The site on UPF0434 protein B1813_09265, from Actinomycetes, poses a problem of mixed chemistry. Carboxylates are scattered across it, yet an arginine, a histidine and exposed proline and aliphatic side chains lie among them. A binder has to cover the nonpolar patches while accommodating charged groups that are costly to take out of water.

Target sequence: MAVTLDPQLLDILACPAPDHAPLTPGTPEDPEADALTCTSCGRVYEVRDGIPVLLLDEAVIADESASSDVPPDAEKSTSDGA

Starting antibody Fv: VH: QVQLQESGPGLVKPSETLSLTCTVSGFSVSDYALHWVRQAPGKGLEWLGVINSAGRPYYNTPFTSRLTISVDTSKNQFSLKLSSVTAADTAVYYCARMYYGAFDHWGQGTLVTVSS VL: EIVLTQSPDFQSVTPKEKVTITCRASQSVLKYLHWYQQKPDQSPKLLIKHATKLVSGIPSRFSGSGSGTDFTLTINSLEAEDAATYYCQQDFSEPVTFGQGTKLEIK

The two are predicted to dock like this:
């Protein structure tokens, strides 16, 4: 089930982790998942019955193999000779 | 390439305000959570606070009354002000970028000495 | 606040030996624990993310293990250039905290 949160609510929500970053609907693998994903730390929080479960001990990182040590802005600079 | 660099005065008098700027390149200050961390001489690392990608600051509890973190997106910089300093605030100050919960890039650090 | 306690505080080691540094958290941080190396007059350098994930460009003699409250950094055949202070760090919850550090010196 796709996340149907109010856009104004999404603007107020922040990751409860120390980054306090914005959350985006879905997961990196599935934008339609009933979840919110932190744009900074990659923590995924479940949405249950339309309610975000922003609990640190229930969050997961969507895929540890997808958790790159290379940031996205550095990863895409392939023309720099590497 | 991703770089962060601290700048500001190396000597501050007690009771005055410590003011530092971190200039970043290779990324936008509006795309990452950006942190200040300090290290007193011969001591460990102490987290001061963060400014998130939306420009909202969050401070470690001991510093909430004295610390201001801000961002200037037009200069691609973020800044620290720590008021009412004492000798206990003498430290190397680092700016750092957080990615997936770890600090993947750090500035070189700048020593600030609080002395009369 | 989550306190990270490293052991030992200091260790004098011989090259080629296996070195183990521990980090114990005052409460579970799951796998949200990271390791840094800091040489004198330098900024910290990230070695390990999420307890076990070796950062690109870090020598394979470094490894990490653990979850929850007990974590280990291992250097599997110490080299002279590994003389440094090592820190663990958690981002499970605010405030971000670091261990007190473990200093390694070469005998």
């Amino acid at each position: 089930m796709a996340v149907t949160l109010d856009p104004q609510l999404l603007d107020i929500l922040a990751c409860p982790a120390p980054d306090h970053a914005p959350l985006t609907p879905g997961t990196p693998e599935d934008p339609e998942a009933d979840a919110l994903t932190c744009t900074s730390c990659g923590r995924v929080y479940e949405v249950r019955d339309g309610i975000p479960v922003l609990l640190l001990d229930e969050a997961v990182i969507a895929d540890e193999s997808a958790s790159s040590d290379v940031p996205p802005d550095a990863e895409k600079s392939t023309s720099d000779g590497a | 390439q991703v770089q962060l660099q601290e700048s500001g005065p190396g000597l501050v008098k007690p009771s005055e305000t410590l003011s530092l700027t971190c200039t970043v390149s290779g990324f936008s200050v509006s795309d990452y959570a950006l942190h200040w961390v300090r290290q007193a001489p011969g001591k460990g690392l102490e987290w001061l606070g963060v400014i998130n990608s939306a420009g909202r600051p969050y401070y470690n509890t001991p510093f909430t009354s004295r610390l201001t973190i801000s961002v200037d997106t037009s200069k691609n910089q973020f800044s620290l002000k720590l008021s009412s300093v004492t000798a206990a605030d003498t430290a190397v100050y680092y700016c750092a970028r957080m990615y997936y919960g770890a600090f993947d890039h750090w500035g070189q650090g700048t020593l600030v000495t609080v002395s009369s | 606040e989550i306190v990270l306690t490293q052991s030992p505080d200091f260790q004098s080691v011989t090259p080629k030996e296996k070195v183990t540094i521990t980090c114990r958290a005052s409460q579970s941080v799951l796998k949200y624990l990271h390791w840094y190396q800091q040489k004198p007059d330098q900024s910290p350098k990230l070695l390990i993310k999420h307890a076990t994930k070796l950062v690109s460009g870090i020598p394979s003699r470094f490894s990490g293990s653990g979850s929850g409250t007990d974590f280990t950094l291992t250097i599997n055949s110490l080299e002279a250039e590994d003389a440094a202070t090592y820190y663990c760090q958690q981002d499970f919850s605010e405030p971000v905290t670091f261990g007190q550090g473990t200093k390694l010196e070469i005998k």

All structures and binding effects here come from computation rather than measurement. Numbering runs sequentially along each chain, not by an antibody convention. Antibody residues are labeled heavy or light, and all others belong to the target. Each design is made from, and compared with, the best one so far, called the template.

## Design 1: light S93I

Light S93I, in CDR-L3, leaves predicted binding essentially unchanged. The serine only grazes target Pro18 and Leu56, whereas isoleucine rests against Leu56. This added nonpolar contact brings no evident benefit, and the starting design remains the template.

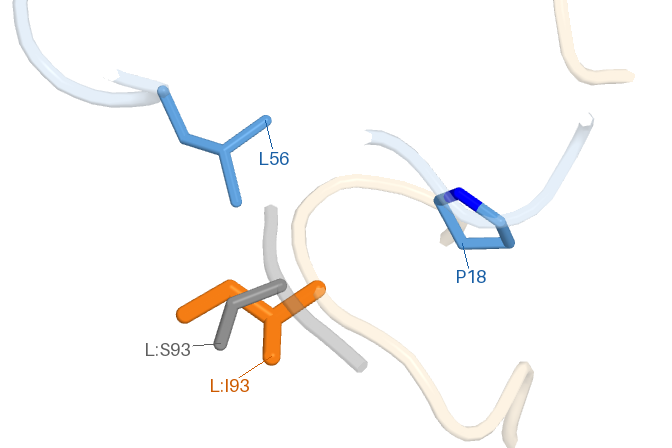
Light S93I beside target Pro18 and Leu56, with the old side chain in gray, the new one in orange and target residues in blue. Throughout, dashed lines are the polar contacts of just the one model drawn; the text follows the consensus of the predictions, so the two can differ.

## Design 2: light V96L

Light V96L, also in CDR-L3, is predicted to be neutral and is not kept. Valine and leucine both lie against target Pro18, so the ring seems to accept either aliphatic partner. Elsewhere, gains accompany losses: heavy Asn52 adds a hydrogen bond to the Asp19 backbone, while heavy Tyr32 loses its bond to Asp73.

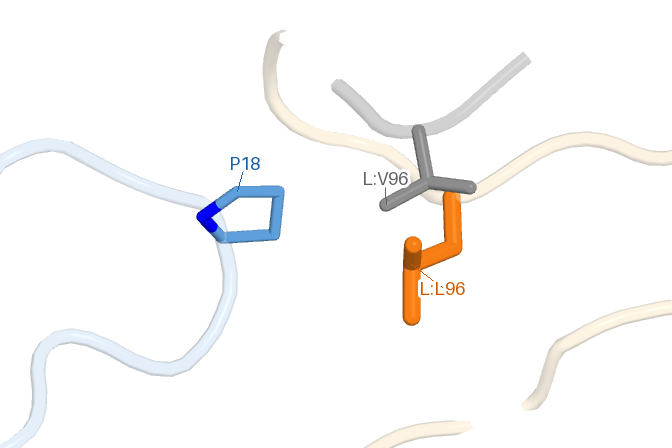
Light V96L next to target Pro18.

## Design 3: heavy S53N

With heavy S53N in CDR-H2, predicted binding is improved. Serine scarcely reaches target Pro22, but the longer asparagine hydrogen-bonds to Thr39. Neighboring heavy Ala54 settles onto Pro22, although some packing around Asp19 and His20 is lost. The pairing of the amide with Thr39 plausibly accounts for the gain, and this design becomes the template.

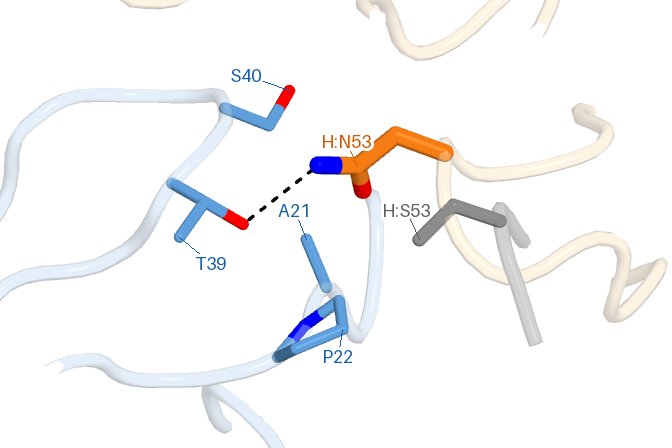
Heavy S53N with target Ala21, Pro22, Thr39 and Ser40.

## Design 4: heavy Y58F

Heavy Y58F, in CDR-H2, ranks lower, so tyrosine stays. The ring contacts target His20 with or without its hydroxyl. Farther away, heavy Tyr100 loses its hydrogen bond and packing with Ser67, while heavy Asn52 and heavy Tyr99 gain contacts. The local interactions do not explain why the hydroxyl is preferred.

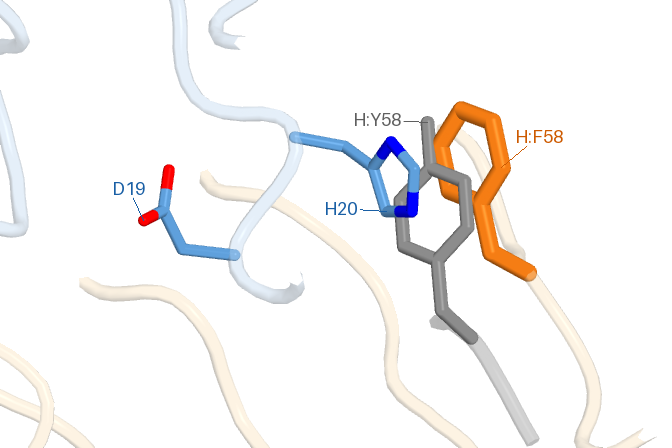
Heavy Y58F near target Asp19 and His20.

## Design 5: light D91K

Light D91K, in CDR-L3, is computed to be strongly unfavorable and is discarded. The aspartate forms a salt bridge with target Arg43 and also hydrogen-bonds to it through the backbone. With lysine, the complex cannot be modelled reliably, so its contacts are unknown. The likely cause is that a positive charge now faces the arginine in place of its counterion.

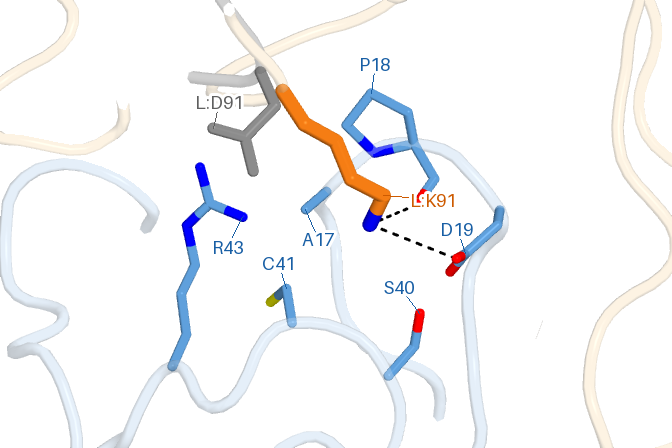
Light D91K with target residues including Pro18, Asp19, Cys41 and Arg43.

## Design 6: light E94N

Predicted binding is about the same after light E94N in CDR-L3. Asparagine reproduces the glutamate's packing against target Pro18 and its hydrogen bond to His20, which suggests that the negative charge is dispensable here. The template keeps glutamate.

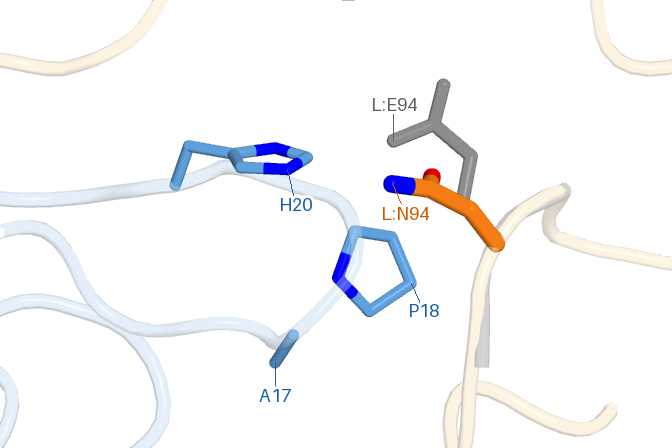
Light E94N alongside target Ala17, Pro18 and His20.

## Design 7: light H50Y

The CDR-L2 mutation light H50Y is predicted to be deleterious and is dropped. Like histidine, tyrosine leans on target Ile61, so the larger ring finds no new partner. Heavy Tyr100 meanwhile loses its hold on Ser67. The extra bulk may shift the neighboring loop, though the contacts do not establish a cause.

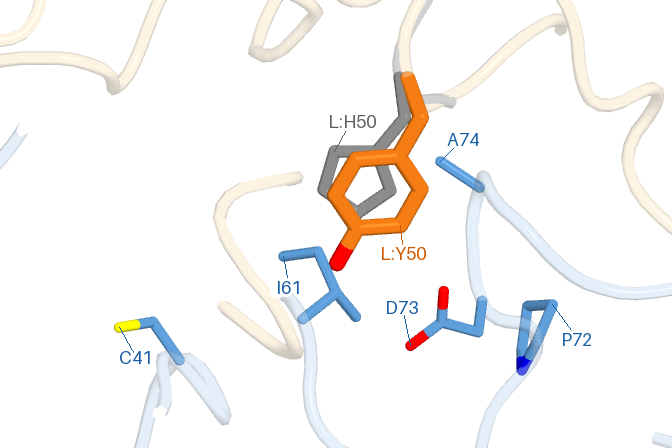
Light H50Y, with the old binder laid onto the new pose, near target Cys41, Ile61, Pro72 and Asp73.

## Design 8: heavy G101T

Heavy G101T reduces predicted binding, and glycine is retained. This CDR-H3 glycine only brushes target Cys41, and threonine makes similarly faint contact with Cys41 and Arg43. However, heavy Tyr100 loses its main-chain hydrogen bond with Ser40 and its packing on Cys41, and light Phe92 loses its backbone bond to Arg43. A branched side chain probably keeps the loop from seating closely.

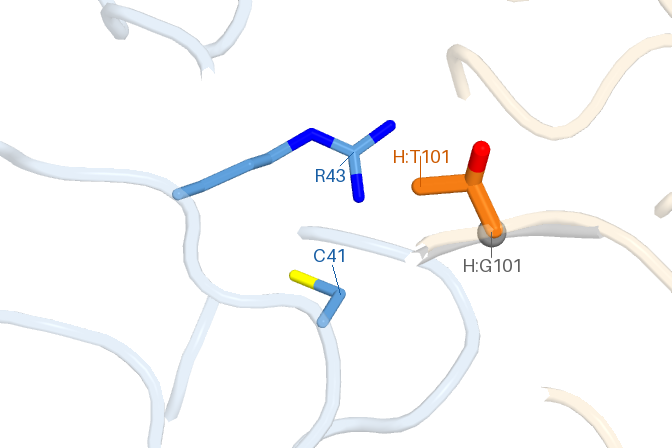
Heavy G101T beside target Cys41 and Arg43.

## Design 9: heavy Y58K

Heavy Y58K is computed to be unfavorable, leaving the template as it is. Lysine still lies along target His20, but the main-chain bond between heavy Tyr100 and Ser40 disappears. Since phenylalanine also ranks lower, the position may need both the ring and the hydroxyl of tyrosine.

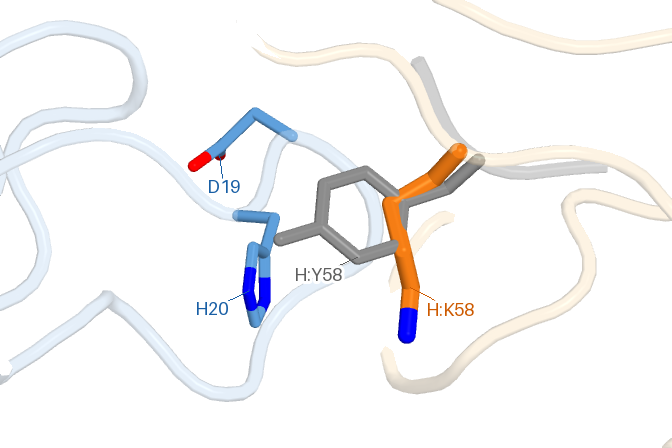
Heavy Y58K with target Asp19 and His20.

## Design 10: light S93D

Light S93D ranks higher and is carried forward alongside heavy S53N. Aspartate sits against target Leu56, which serine hardly reaches, and heavy Ala33 and heavy Val50 gain contact with Asp19. Isoleucine also reaches Leu56 without benefit, so that contact alone is no explanation; an effect of the carboxylate on loop position is possible. Heavy Tyr100 lets go of Ser67 here too, which weakens that loss as a reason for the results of designs 4 and 7.

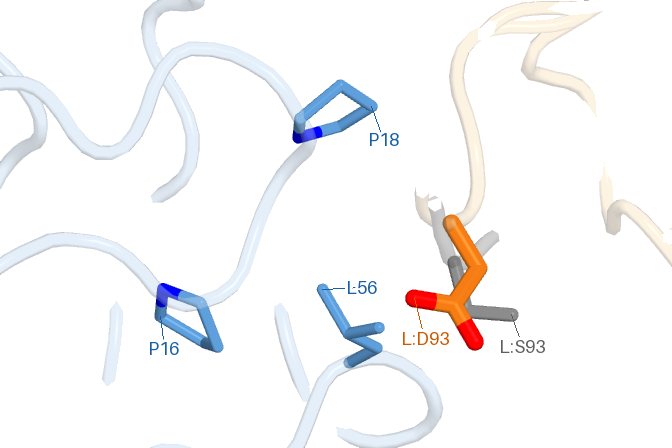
Light S93D near target Pro16, Pro18 and Leu56.

## Design 11: heavy A54Y

Predicted binding is reduced by heavy A54Y in CDR-H2, so alanine stays. Alanine contacts only target Pro22. Tyrosine extends to Asp11 and Ile12 as well, and hydrogen-bonds to the backbones of Asp11 and Leu13. In exchange, heavy Asn53 loses its bond to Thr39 and heavy Asn52 its bond to the Asp19 backbone. The large ring appears to displace interactions worth more than those it adds.

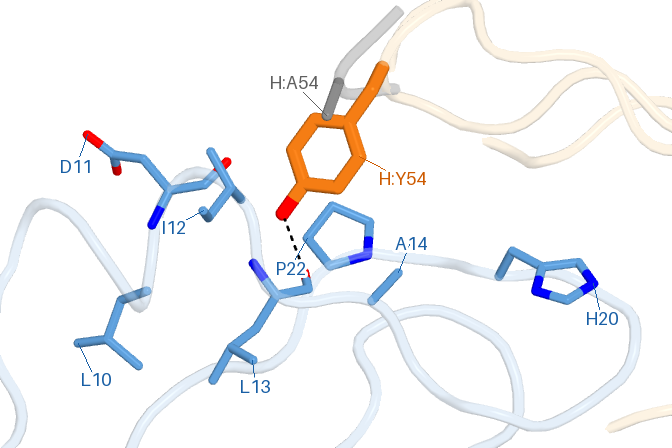
Heavy A54Y among target residues including Asp11, Ile12, Leu13 and Pro22.

## Design 12: light K49N

The framework mutation light K49N ranks lower and is not adopted. In the template, lysine forms a salt bridge with Glu64, in a helical part of the target. The shorter, uncharged asparagine hardly reaches that glutamate, and heavy Asn52 again loses its bond to the Asp19 backbone. The missing ion pair is the simplest reading.

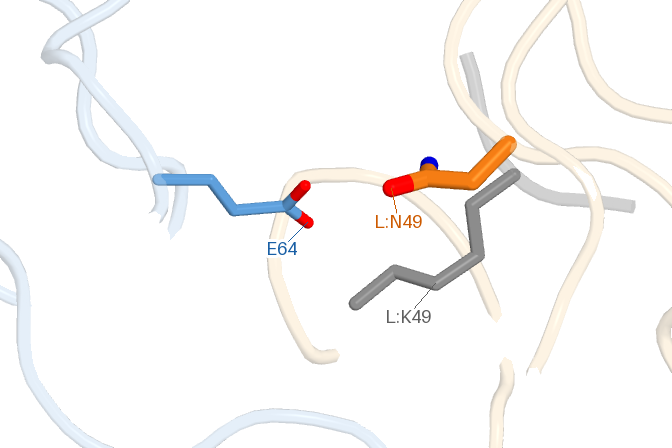
Light K49N next to target Glu64.

## Design 13: heavy M98E

Heavy M98E, in CDR-H3, is predicted to be beneficial and joins the template. Methionine makes only glancing contact with target Asp19 and Ser40, whereas glutamate packs against Asp19. This brings like charges close together, which would ordinarily be repulsive. Closer packing may compensate, but the contacts do not account well for the gain.

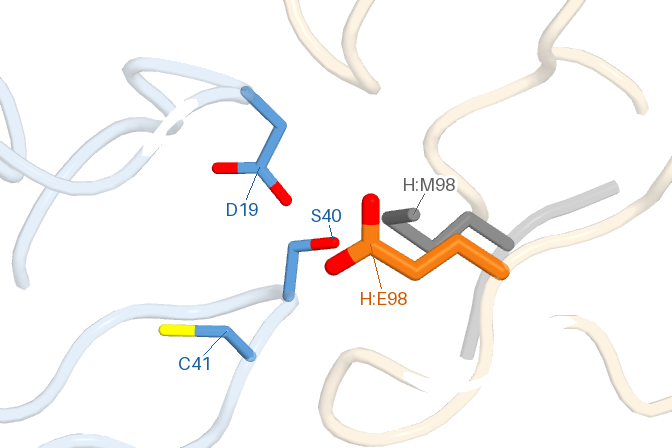
Heavy M98E with target Asp19, Ser40 and Cys41.

## Design 14: heavy Y100N

Heavy Y100N is computed to be unfavorable, and the tyrosine is kept. This CDR-H3 residue covers target Cys41, Gly42 and Glu64 while its main chain bonds to that of Ser40. Asparagine gives all this up for hydrogen bonds to Asp63 and Asp69. These polar contacts, which compete with water, seem a poor substitute for a broad ring that helps hold the backbone in place.

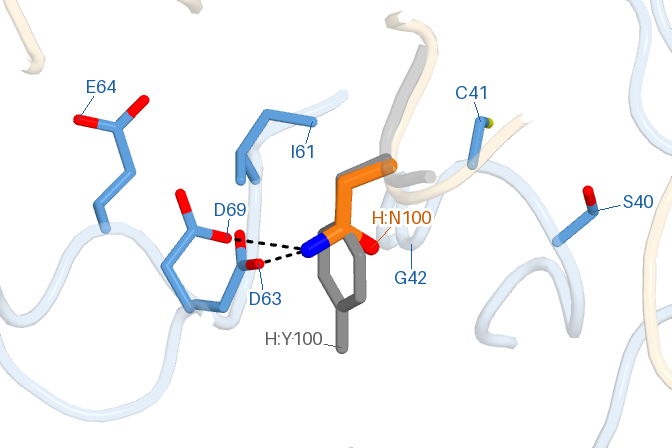
Heavy Y100N with target residues including Ser40, Cys41, Gly42, Asp63, Glu64 and Asp69.

## Design 15: heavy G26A

Heavy G26A, in CDR-H1, is predicted to be neutral and is left out. Glycine is just within reach of target Asp73, and alanine makes no persistent contact. The salt bridge from heavy Arg97 to Asp73 is lost without a clear penalty, suggesting that it contributes little.

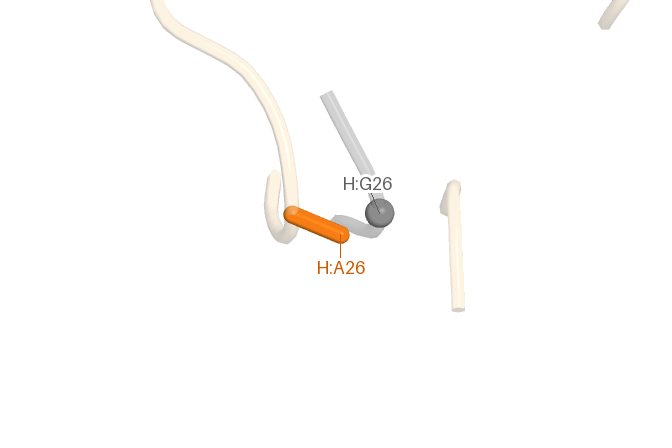
Heavy G26A, with no target residue near enough to be drawn.

## Design 16: light Y32D

With light Y32D in CDR-L1, predicted binding is reduced, and the template stands. Tyrosine lies against target Arg43 and Ile61, while aspartate trades this packing for a salt bridge to Arg43. Light Phe92 also loses its backbone bond to Arg43, and heavy Tyr99 leaves Pro71. With light Asp91 already pairing with the arginine, aromatic cover is probably more useful than another carboxylate.

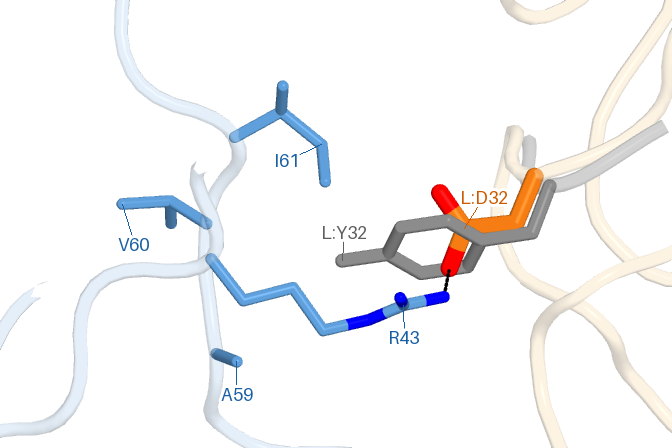
Light Y32D beside target Arg43, Ala59, Val60 and Ile61.

## Design 17: light E94G

Light E94G leaves predicted binding about unchanged and is not carried forward. Glycine forfeits the glutamate's hydrogen bond to target His20 and keeps only a trace of its contact with Pro18. Together with light E94N, this suggests that the side chain adds little overall.

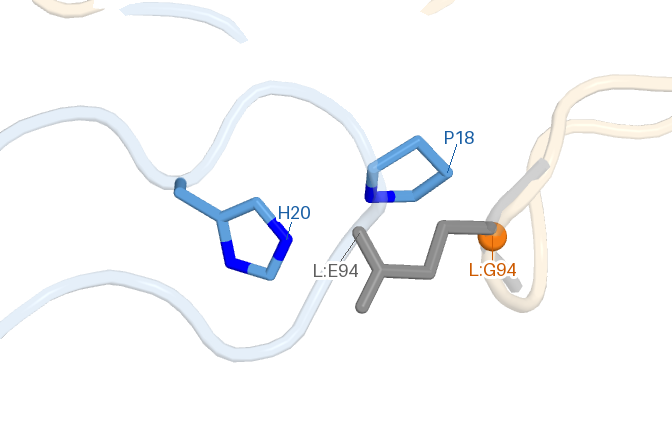
Light E94G near target Pro18 and His20.

## The resulting design and the target's preferences

The best design combines heavy S53N, heavy M98E and light S93D. It ranks far higher than the start, and its interface is predicted with moderate confidence.

Final sequence: VH: QVQLQESGPGLVKPSETLSLTCTVSGFSVSDYALHWVRQAPGKGLEWLGVINNAGRPYYNTPFTSRLTISVDTSKNQFSLKLSSVTAADTAVYYCAREYYGAFDHWGQGTLVTVSS VL: EIVLTQSPDFQSVTPKEKVTITCRASQSVLKYLHWYQQKPDQSPKLLIKHATKLVSGIPSRFSGSGSGTDFTLTINSLEAEDAATYYCQQDFDEPVTFGQGTKLEIK

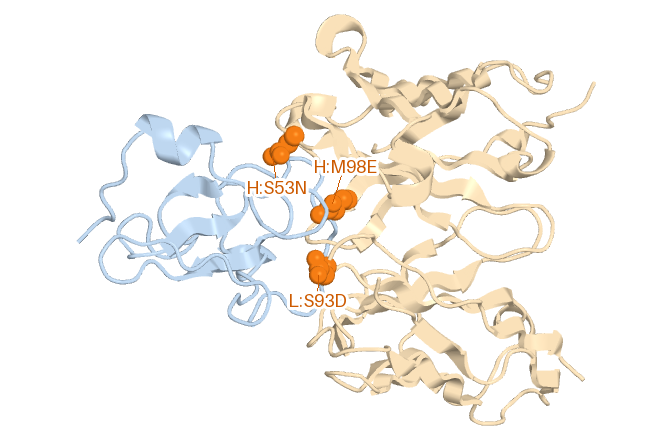
The whole final complex, with the target in pale blue, the binder in pale orange and side chains that differ from the start as orange spheres.

The predictions favor an interface built around target Ser40 to Arg43. Arg43 takes a carboxylate from light Asp91, a backbone hydrogen bond from light Phe92 and aromatic cover from light Tyr32. Heavy Tyr100 spreads over Cys41 and Gly42, with heavy Gly101 apparently leaving room for a close fit. Light Lys49 supplies a positive charge for Glu64, and light His50 is preferred to tyrosine against Ile61.

In CDR-H2, the predictions favor an amide at heavy 53 to reach Thr39, a small residue at heavy 54 against Pro22, and tyrosine at heavy 58 against His20. They also favor aspartate at light 93 and glutamate at heavy 98, for reasons that remain unclear. Light 94, light 96 and heavy 26 tolerate the substitutions tried.

The change most disfavored by the predictions is a positive charge at light 91, facing Arg43. They also argue against added bulk at heavy 54 or heavy 101, and against trading the rings of heavy Tyr100 or light Tyr32 for short polar side chains, even when those form new hydrogen bonds or a salt bridge.